# Engineering a nanobody against an Escherichia coli glycosyltransferase

The target is a glycosyltransferase from Escherichia coli.

Target sequence: MKKTIILIPVYNDKGDLLKTLNSINEDDDNFEILIIDDGSVIPLTLPREKYKFKINIFRLSENMGITKALNTGLDIISNRKDIDYIARLDAGDIQQPNRITIQKKTFESDSELVMLGTNVKFYDTNHNYLFDTKLPLTDIQIKKEKYIRSCFIHPSVMFTKRIIDQGMRYSTKFPAAEDYEFFVRIILNYKVSNFDKSFLYCFD

Starting nanobody, numbered sequentially rather than by an antibody scheme: EVQLVESGGGQVETGGSLRLSCQASGSLSSIFLVAWFRQRPGKEREFVATIMIASGGATYGSSVKGRFTISRDNAKSTVYLQMNSLKPEDTAVYYCYAYRGRSRSWGQGTQVTVSS

Predicted structure:
């Protein structure tokens, strides 16, 4: 049974984190949450007993920035031998039901696939629908894009642990663009895709 | 942290045109999308238009489609809303919004008033 870790970096945002955790509803329960507390002023504590899934929190001693937080999470995950997939999620985003279940199933049906993202639905604070993003879907379409760095919405991606085991990490050389640079390296070297439905949505 | 400043609002007659600007305090390259929202008197804030910064792909609310055009100028770190064939029901405070994944930013708004 292949296992997923959901990686969530957090800094001073417990309220948004709780909203995100409460949105996680999966038919396939073979996943865990890894939260990297990037030195929040008040250390994160969570009512873990209220969740059906395992939550681990790792706290950095001080705010080190998103790149360090993400890479700390990847280092922790690389030491696990029972993990096959890494899914990104950000505090404040609301996950649609079964996002992890369906992305995992897609990976199981395509052994060459390394990274899979989704489109995102946007809703207002009154839960009225606004719009969907429209990303290219297939590996071929994505690799043909002039701006390949913009083909994936970072908090919607799932990727195989294999690339992390091979040493892949976010670069510190691209502040405010670390996710774009990370995605470009994956796109250029591996098979990637976006799922044709939106599985993540954002309130404003 | 991105700061957004709207400009270009004002008073115009029915059938007229205005162009709103939303200037970001840095490169647009770190922003996934920019959207315009508006709040009409006594109403909830509503979606007007959005543009994906990298591709330029745009989506419009049904009440403005065909009349409004959203565009961007990455060199000026600015997103525009061209509003044509204005109607009195377009009277509102117009807000610029930026989505960067981890953070979301709102401008302070600019007033548009369409007289009959």
């Amino acid at each position: 049974m292949k296992k997923t870790i959901i990686l969530i970096p957090v800094y001073n945002d417990k309220g948004d984190l709780l909203k995100t955790l409460n949105s996680i509803n999966e038919d396939d329960d073979n996943f865990e949450i890894l939260i990297i507390d990037d030195g929040s002023v008040i250390p994160l504590t969570l009512p873990r007993e209220k969740y059906k899934f395992k939550i681990n929190i790792f706290r950095l001693s001080e705010n080190m920035g998103i790149t360090k937080a993400l890479n700390t999470g990847l280092d922790i995950i690389s030491n696990r031998k029972d993990i096959d997939y890494i899914a990104r999620l950000d505090a404040g985003d609301i996950q649609q039901p079964n996002r992890i279940t369906i992305q995992k199933k897609t990976f199981e049906s395509d052994s060459e696939l390394v990274m899979l993202g989704t489109n995102v639905k946007f809703y207002d604070t009154n839960h009225n629908y606004l719009f969907d993003t429209k990303l290219p879907l297939t590996d071929i379409q994505i690799k043909k894009e002039k701006y390949i760095r913009s083909c994936f919405i970072h908090p919607s991606v799932m990727f195989t642990k294999r690339i992390i085991d091979q040493g892949m990490r976010y670069s510190t050389k691209f502040p405010a663009a670390e996710d774009y640079e990370f995605f470009v390296r994956i796109i250029l070297n591996y098979k990637v895709s976006n799922f044709d439905k939106s599985f993540l949505y954002c309130f404003d | 942290e991105v700061q957004l400043v709207e400009s270009g609002g004002g008073q115009v007659e029915t059938g007229g045109s205005l162009r709103l600007s939303c200037q970001a305090s840095g490169s647009l390259s770190s922003i996934f999308l920019v959207a315009w929202f508006r709040q009409r008197p006594g109403k909830e804030r509503e979606f007007v238009a959005t543009i994906m910064i990298a591709s330029g792909g745009a989506t419009y609310g049904s009440s403005v489609k065909g009349r409004f055009t959203i565009s961007r100028d990455n060199a000026k770190s600015t997103v525009y809303l061209q509003m044509n064939s204005l109607k009195p029901e377009d009277t509102a405070v117009y807000y610029c919004y930026a989505y960067r994944g981890r953070s979301r930013s709102w401008g302070q708004g600019t007033q548009v008033t369409v007289s009959s």

All structures and binding effects described here are inferred by computation, not observed in experiments.

## The CDR3 loop

The starting nanobody is the first template. The first variant changes its Arg104, which forms a salt bridge with target Asp93, to Tyr. It comes out far behind in the prediction. No reliable binding pose emerges, plausibly because a neutral ring cannot replace a positive charge facing an acidic part of the target.

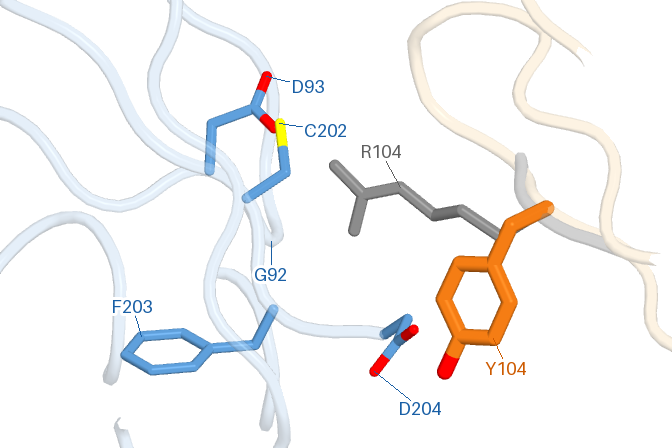
Arg104 to Tyr, overlaid on the template's pose, with the old side chain gray, the new one orange and target residues, including Asp93 and Asp204, blue. In every panel, a dashed line is a polar contact in that particular model; the description keeps to bonds found in a majority of the models.

Binder Gly101, which has no consistent contact with the target, is next mutated to Ser. The variant falls behind in the prediction and cannot be placed with confidence. Lost contacts do not explain this, but glycine allows backbone angles that other residues resist, and the loop may need them.

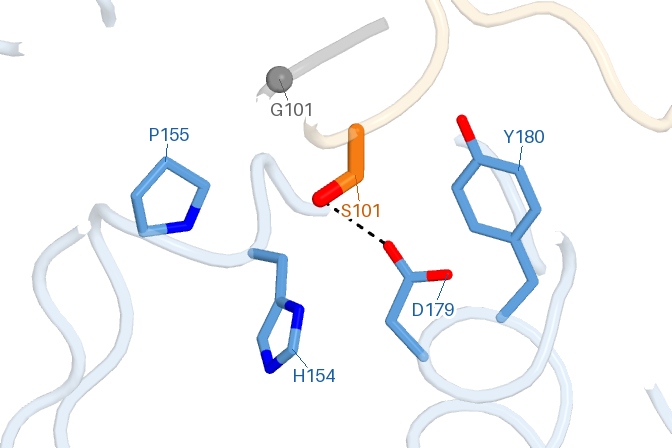
Gly101 to Ser, shown with target His154, Pro155, Asp179 and Tyr180.

## CDR2 and the target loop around Lys134

Gly57, in the binder's CDR2, also lacks a steady partner. Mutating it to Tyr puts the variant ahead in the prediction, and it becomes the template. The new ring lies against target Lys134, whose long hydrocarbon stem probably suits an aromatic face. Other contacts appear as well: the backbone of binder Ile31 hydrogen-bonds to target Ser150, while binder Met52 and Ala54 meet target Leu135 and Cys151, respectively.

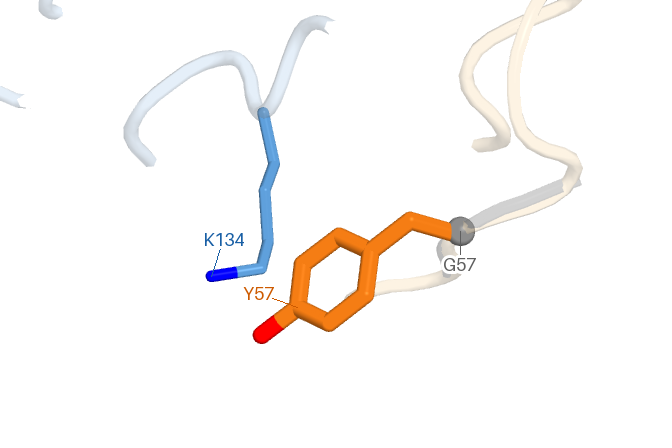
Gly57 to Tyr beside target Lys134, with the earlier binder overlaid on the new pose.

Nearby, binder Ser55 only grazes target Lys134 and Glu145. With Ser55 changed to Thr, the design comes out behind in the prediction, so Ser stays. Threonine, larger by a methyl group, does reach target Pro136, and the contacts offer no clear reason for the setback.

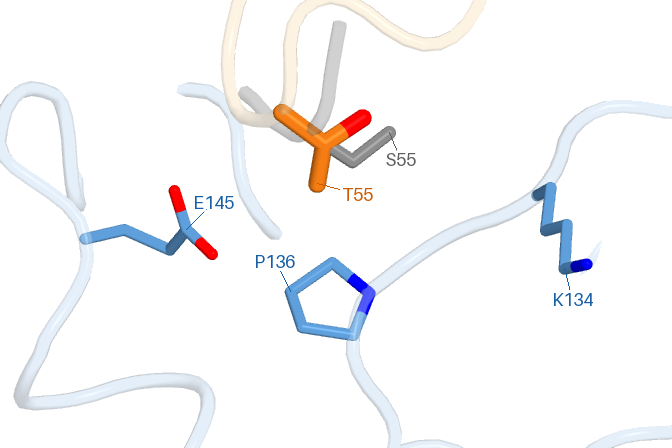
Ser55 to Thr, with target Lys134, Pro136 and Glu145.

## CDR1 and its neighbouring loops

In CDR1, Phe32 rests among target Ser150, Phe152, Ile153, His154 and Tyr180. The mutation Phe32 to Ile comes out ahead in the prediction and joins Tyr57 in the template. Isoleucine retains only the Ser150 and Ile153 contacts. Elsewhere, binder Tyr97 gains target Phe122, and binder Ala54 loses target Cys151. A compact branched side chain may let the surrounding loops settle better, even though it touches less of the target itself.

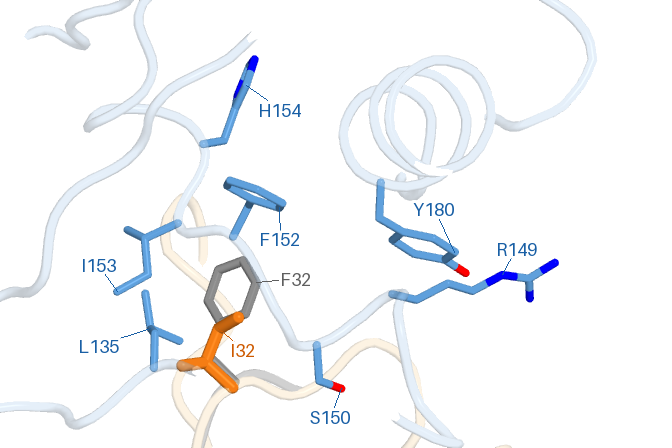
Phe32 to Ile, among target Ser150, Phe152, Ile153, His154 and Tyr180.

The next variant combines Ile32 to Leu with Arg102 to Tyr. Ile32 touches target Ser150 and Ile153, while Arg102, in CDR3, lies against target Ile66 and forms a salt bridge with Asp90, close to the target's own Arg88. The prediction places this pair far behind, without a dependable pose. Losing the salt bridge is a plausible cause, but the effect of leucine's different branching cannot be separated from it.

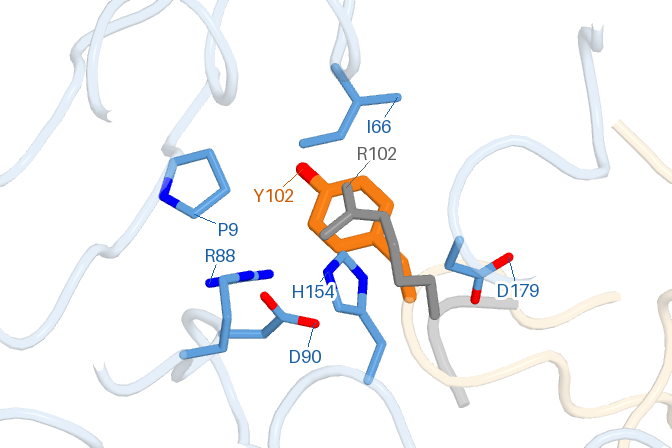
Arg102 to Tyr, with target Ile66, Arg88 and Asp90.

Binder Ile32 is then changed alone to Tyr, putting a ring back at the position that meets target Ser150 and Ile153. This variant comes out behind in the prediction. Yet tyrosine contacts target Phe152, Ile153 and Tyr180, and hydrogen-bonds to Asp179 and the His154 backbone; binder Arg102 is also no longer close to target Arg88. Since Phe and Tyr both trail Ile, aromatic bulk here may carry a cost that the contacts do not reveal.

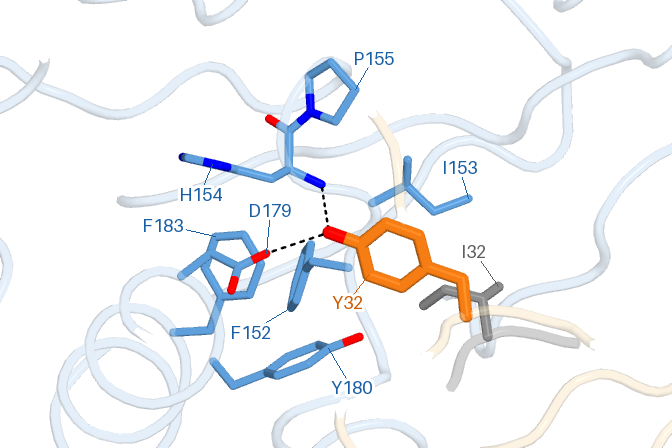
Ile32 to Tyr, surrounded by target Phe152, Ile153, His154, Asp179 and Tyr180.

Leu33 to Phe and Tyr57 to Arg are made together. In the template, Leu33 sits against target Phe122 and Phe131, and Tyr57 against target Lys134. In the prediction, the double mutant ends up behind. Phe33 adds target Thr133 and Arg57 still touches Lys134, but the binder shifts, trading CDR1 backbone hydrogen bonds to target Ser150 for bonds to Arg149 and Asp179. The larger ring may displace the loop, or arginine may be unwelcome beside a lysine.

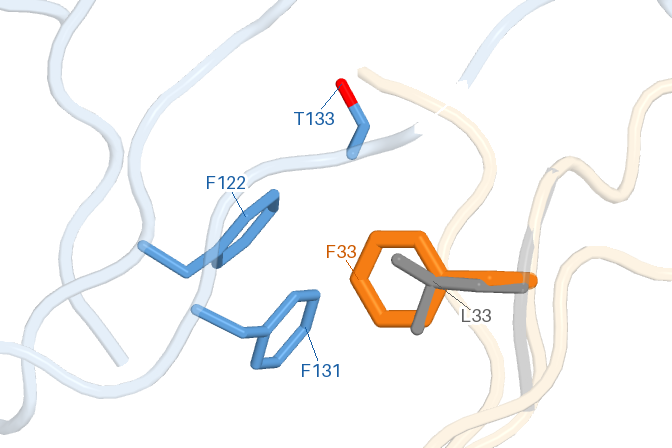
Leu33 to Phe, facing target Phe122, Phe131 and Thr133.

## Around target Phe122, Ser150 and Tyr180

In CDR3, Tyr97 contacts target Phe122 and hydrogen-bonds to Asp204, while Tyr99 contacts target Phe122 and Ile153. Changing Tyr97 to Asp and Tyr99 to Ile leaves the variant far behind in the prediction, with its placement uncertain. The pair strips aromatic rings from a hydrophobic patch and could bring a negative charge near Asp204. Either effect might be responsible.

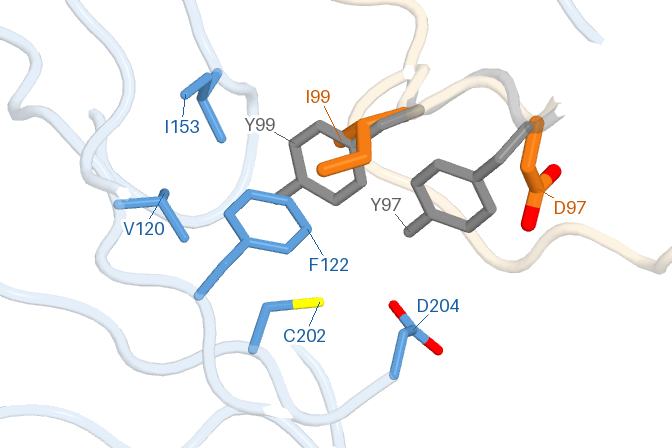
Tyr97 to Asp and Tyr99 to Ile, overlaid on the template's pose near target Phe122, Ile153 and Asp204.

Ser30 of CDR1, which leans on target Tyr180, is mutated to Asn. The variant comes out about level in the prediction, and the template is unchanged. Asn30 keeps the contact and adds a backbone hydrogen bond to Tyr180, which may gain little over bonding to water.

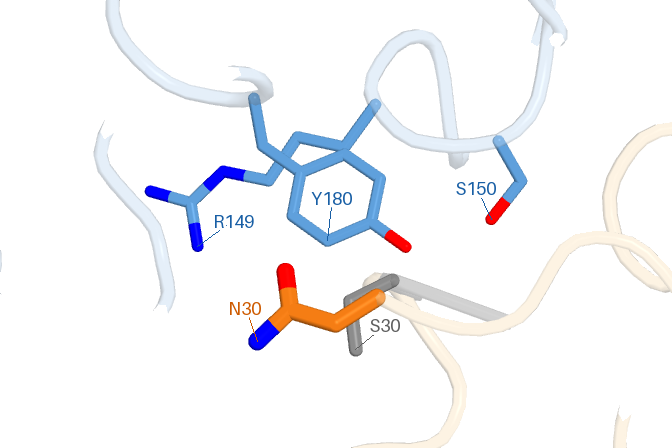
Ser30 to Asn, with target Arg149, Ser150 and Tyr180.

Another variant pairs Tyr99 to Arg with Arg100 to Lys. Binder Tyr99 lies against target Phe122 and Ile153, and binder Arg100 hydrogen-bonds to the backbone of target Ala176. Together the mutations come out far behind in the prediction, and no trustworthy pose is found. A charge probably fits poorly among Tyr99's nonpolar partners, although lysine may also fail to reproduce the hydrogen bond of Arg100.

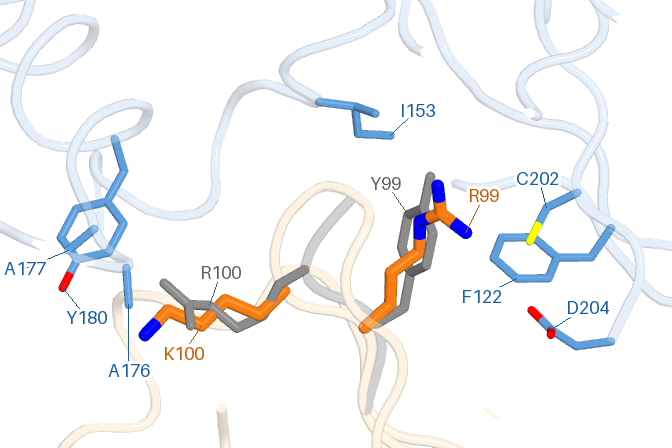
Tyr99 to Arg and Arg100 to Lys, overlaid on the template's pose near target Phe122, Ile153 and Ala176.

Binder Ser29 uses its backbone to hydrogen-bond with target Ser150. Changing it to Thr gives roughly a tie in the prediction, and the mutation is not retained. The bonds persist, as expected for main-chain interactions. New contacts, from Thr29 to target Tyr147 and from binder Arg100 to target Tyr180, bring no evident benefit.

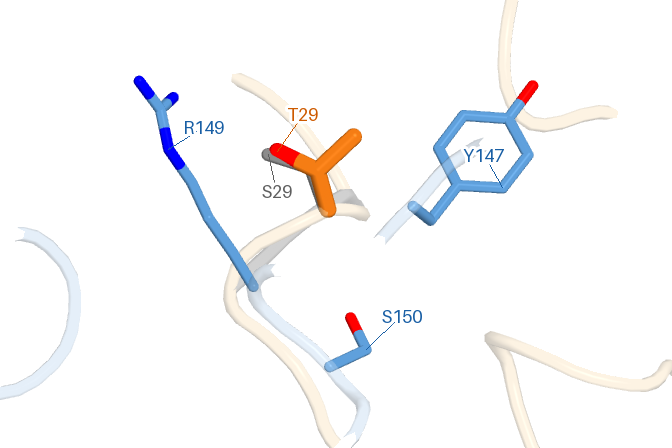
Ser29 to Thr, beside target Tyr147, Arg149 and Ser150.

## The target's C-terminal end and the loop around Ile153

In the current template, Arg104 forms its salt bridge with target Asp204. Arg104 to Ser comes out far behind in the prediction and yields no convincing pose. Both a large and a small neutral replacement have now fared badly, suggesting that this position depends on arginine's charge and reach.

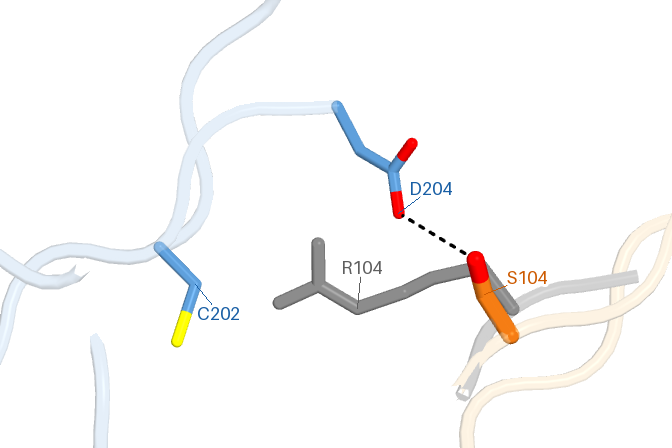
Arg104 to Ser, with target Cys202 and Asp204.

Next, Ile32 to Met accompanies Met52 to Ser. Binder Ile32 meets target Ser150 and Ile153, and Met52 of CDR2 stretches along target Thr133, Lys134 and Leu135. The prediction puts the variant far behind, and its binding geometry is unresolved. Serine may be too short to cover that stretch, or flexible methionine may substitute poorly for isoleucine.

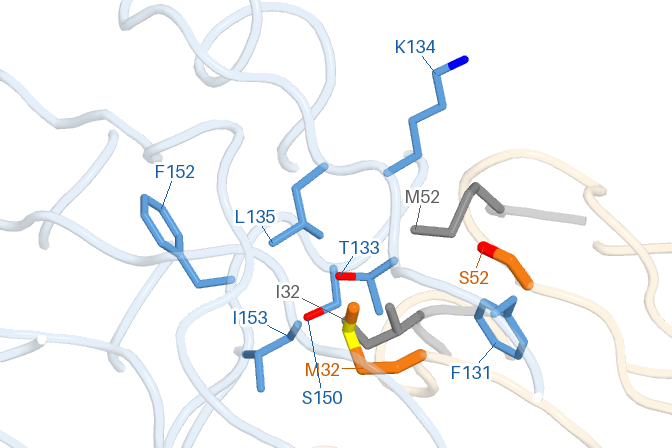
Ile32 to Met and Met52 to Ser, with target Thr133, Lys134, Leu135, Ser150 and Ile153.

Binder Gly101, now in light contact with target Ile153 and Pro155, is mutated to Ile. This variant lands far behind in the prediction, again without a secure pose. Taken with the milder loss for Ser, the result suggests that the position has little room for a side chain, needs glycine's backbone freedom, or both.

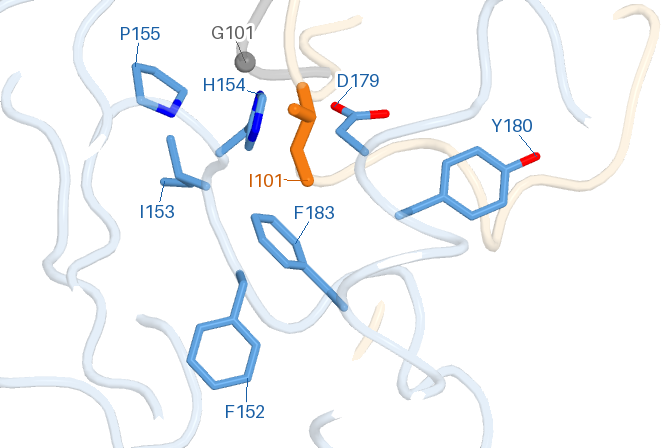
Gly101 to Ile, overlaid on the template's pose near target Ile153, His154, Pro155 and Tyr180.

Binder Tyr97, which lies against target Phe122 and Asp204 and hydrogen-bonds to the latter, is changed to Val. The result is far behind in the prediction. Valine makes no lasting contact and the binder shifts. Although binder Tyr99 gains target Phe131 and Asp204, binder Leu33 loses Phe122, and the CDR1 hydrogen bonds to target Ser150 rearrange. The large side chain at position 97 probably helps set the binder's orientation.

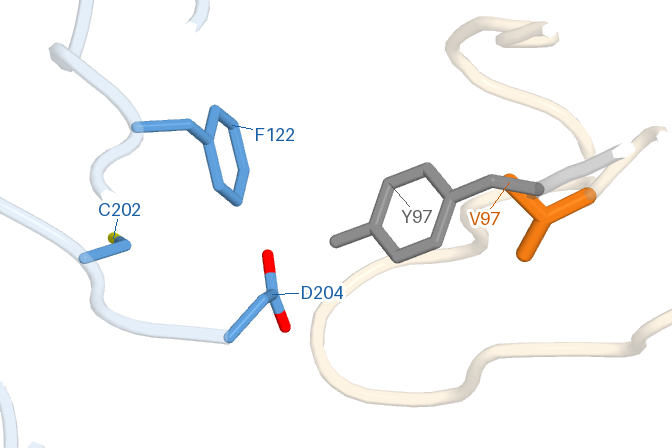
Tyr97 to Val, with target Phe122, Cys202 and Asp204.

Tyr97 to Phe removes only the hydroxyl from the same residue, which faces target Phe122 and Asp204. Variant and template come out about even in the prediction, so Tyr stays. Phe97 keeps the Phe122 contact but loses Asp204, which binder framework residues Phe37 and Trp106 now touch. Binder Arg102 also loses its salt bridge to target Asp90. Comparison with valine suggests that the ring matters much more than the hydrogen bond.

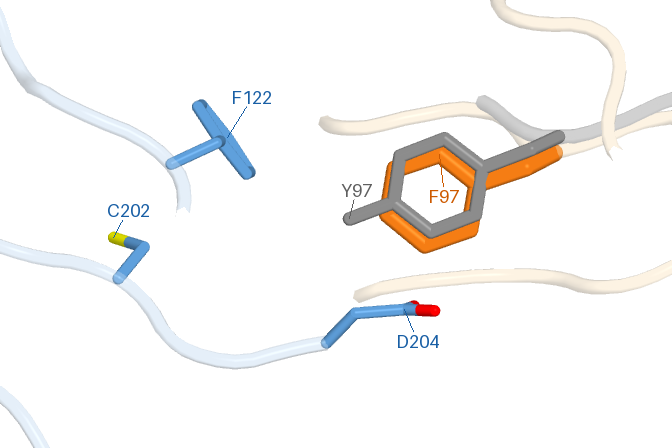
Tyr97 to Phe, with target Phe122, Cys202 and Asp204.

## CDR2 along target residues 133 to 136

Met52 to Gln is combined with Ser55 to Thr. Binder Met52 runs along target Thr133, Lys134 and Leu135, while Ser55 just brushes target Lys134 and Glu145. The pair comes out ahead in the prediction and becomes the template. Gln52 keeps the Thr133 and Lys134 contacts and hydrogen-bonds to the Lys134 backbone, and Thr55 meets target Pro136. Glutamine offers methionine's approximate length with a polar tip. Because Thr55 alone fell behind, Gln52 may be the helpful change, but that comparison used an earlier template and the mutations may depend on each other.

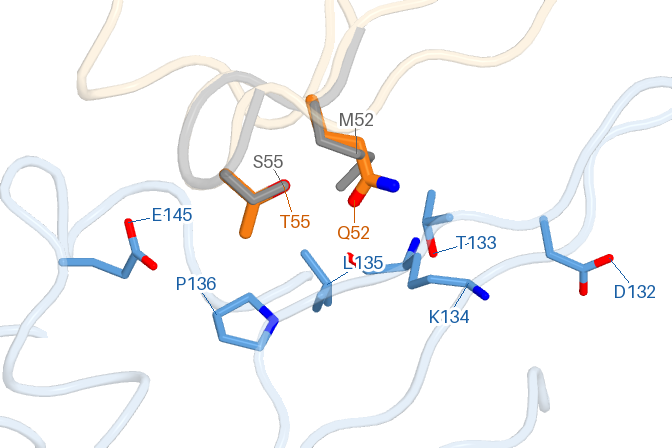
Met52 to Gln and Ser55 to Thr, along target Thr133, Lys134, Leu135 and Pro136.

## The whole interface

This last variant is the best design overall and comes out far ahead of the starting nanobody in the prediction, with a confidently modelled interface. It carries Phe32 to Ile, Met52 to Gln, Ser55 to Thr and Gly57 to Tyr.

Final sequence: EVQLVESGGGQVETGGSLRLSCQASGSLSSIILVAWFRQRPGKEREFVATIQIATGYATYGSSVKGRFTISRDNAKSTVYLQMNSLKPEDTAVYYCYAYRGRSRSWGQGTQVTVSS

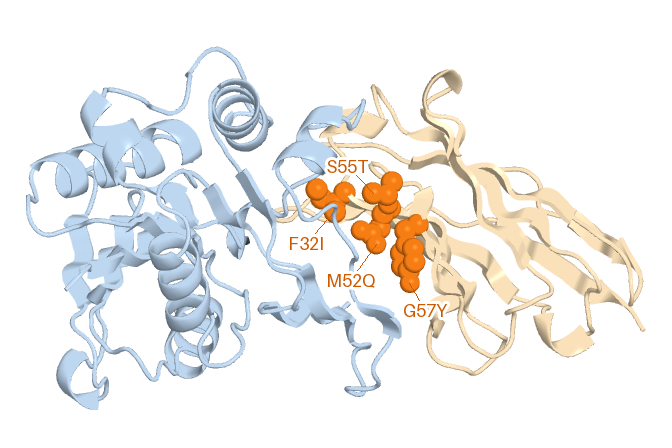
The final complex, with the target pale blue, the binder pale orange and the side chains that differ from the start as orange spheres.

The predictions favor a binder that covers the target's hydrophobic Phe122, Leu130 and Phe131, here using Leu33, Phe37, Phe47, Tyr97 and Tyr99. Binder position 97 appears to need an aromatic ring, either Tyr or Phe. CDR3 also does best with Gly at 101 and with Arg at 104, facing a target aspartate. Binder Tyr99, Arg100 and Arg102, the last now paired with target Glu178, are sensible to keep, although each was changed only in a double mutant.

In CDR1, the predictions favor compact, branched Ile at 32 and a backbone able to hydrogen-bond with target Ser150, while positions 29 and 30 tolerate modest polar substitutions. In CDR2, they favor Tyr at 57 against target Lys134, and Gln at 52 together with Thr at 55. They argue against neutral residues at binder position 104, side chains at 101, short residues at 97 and aromatic rings at 32, even when such a ring touches more of the target.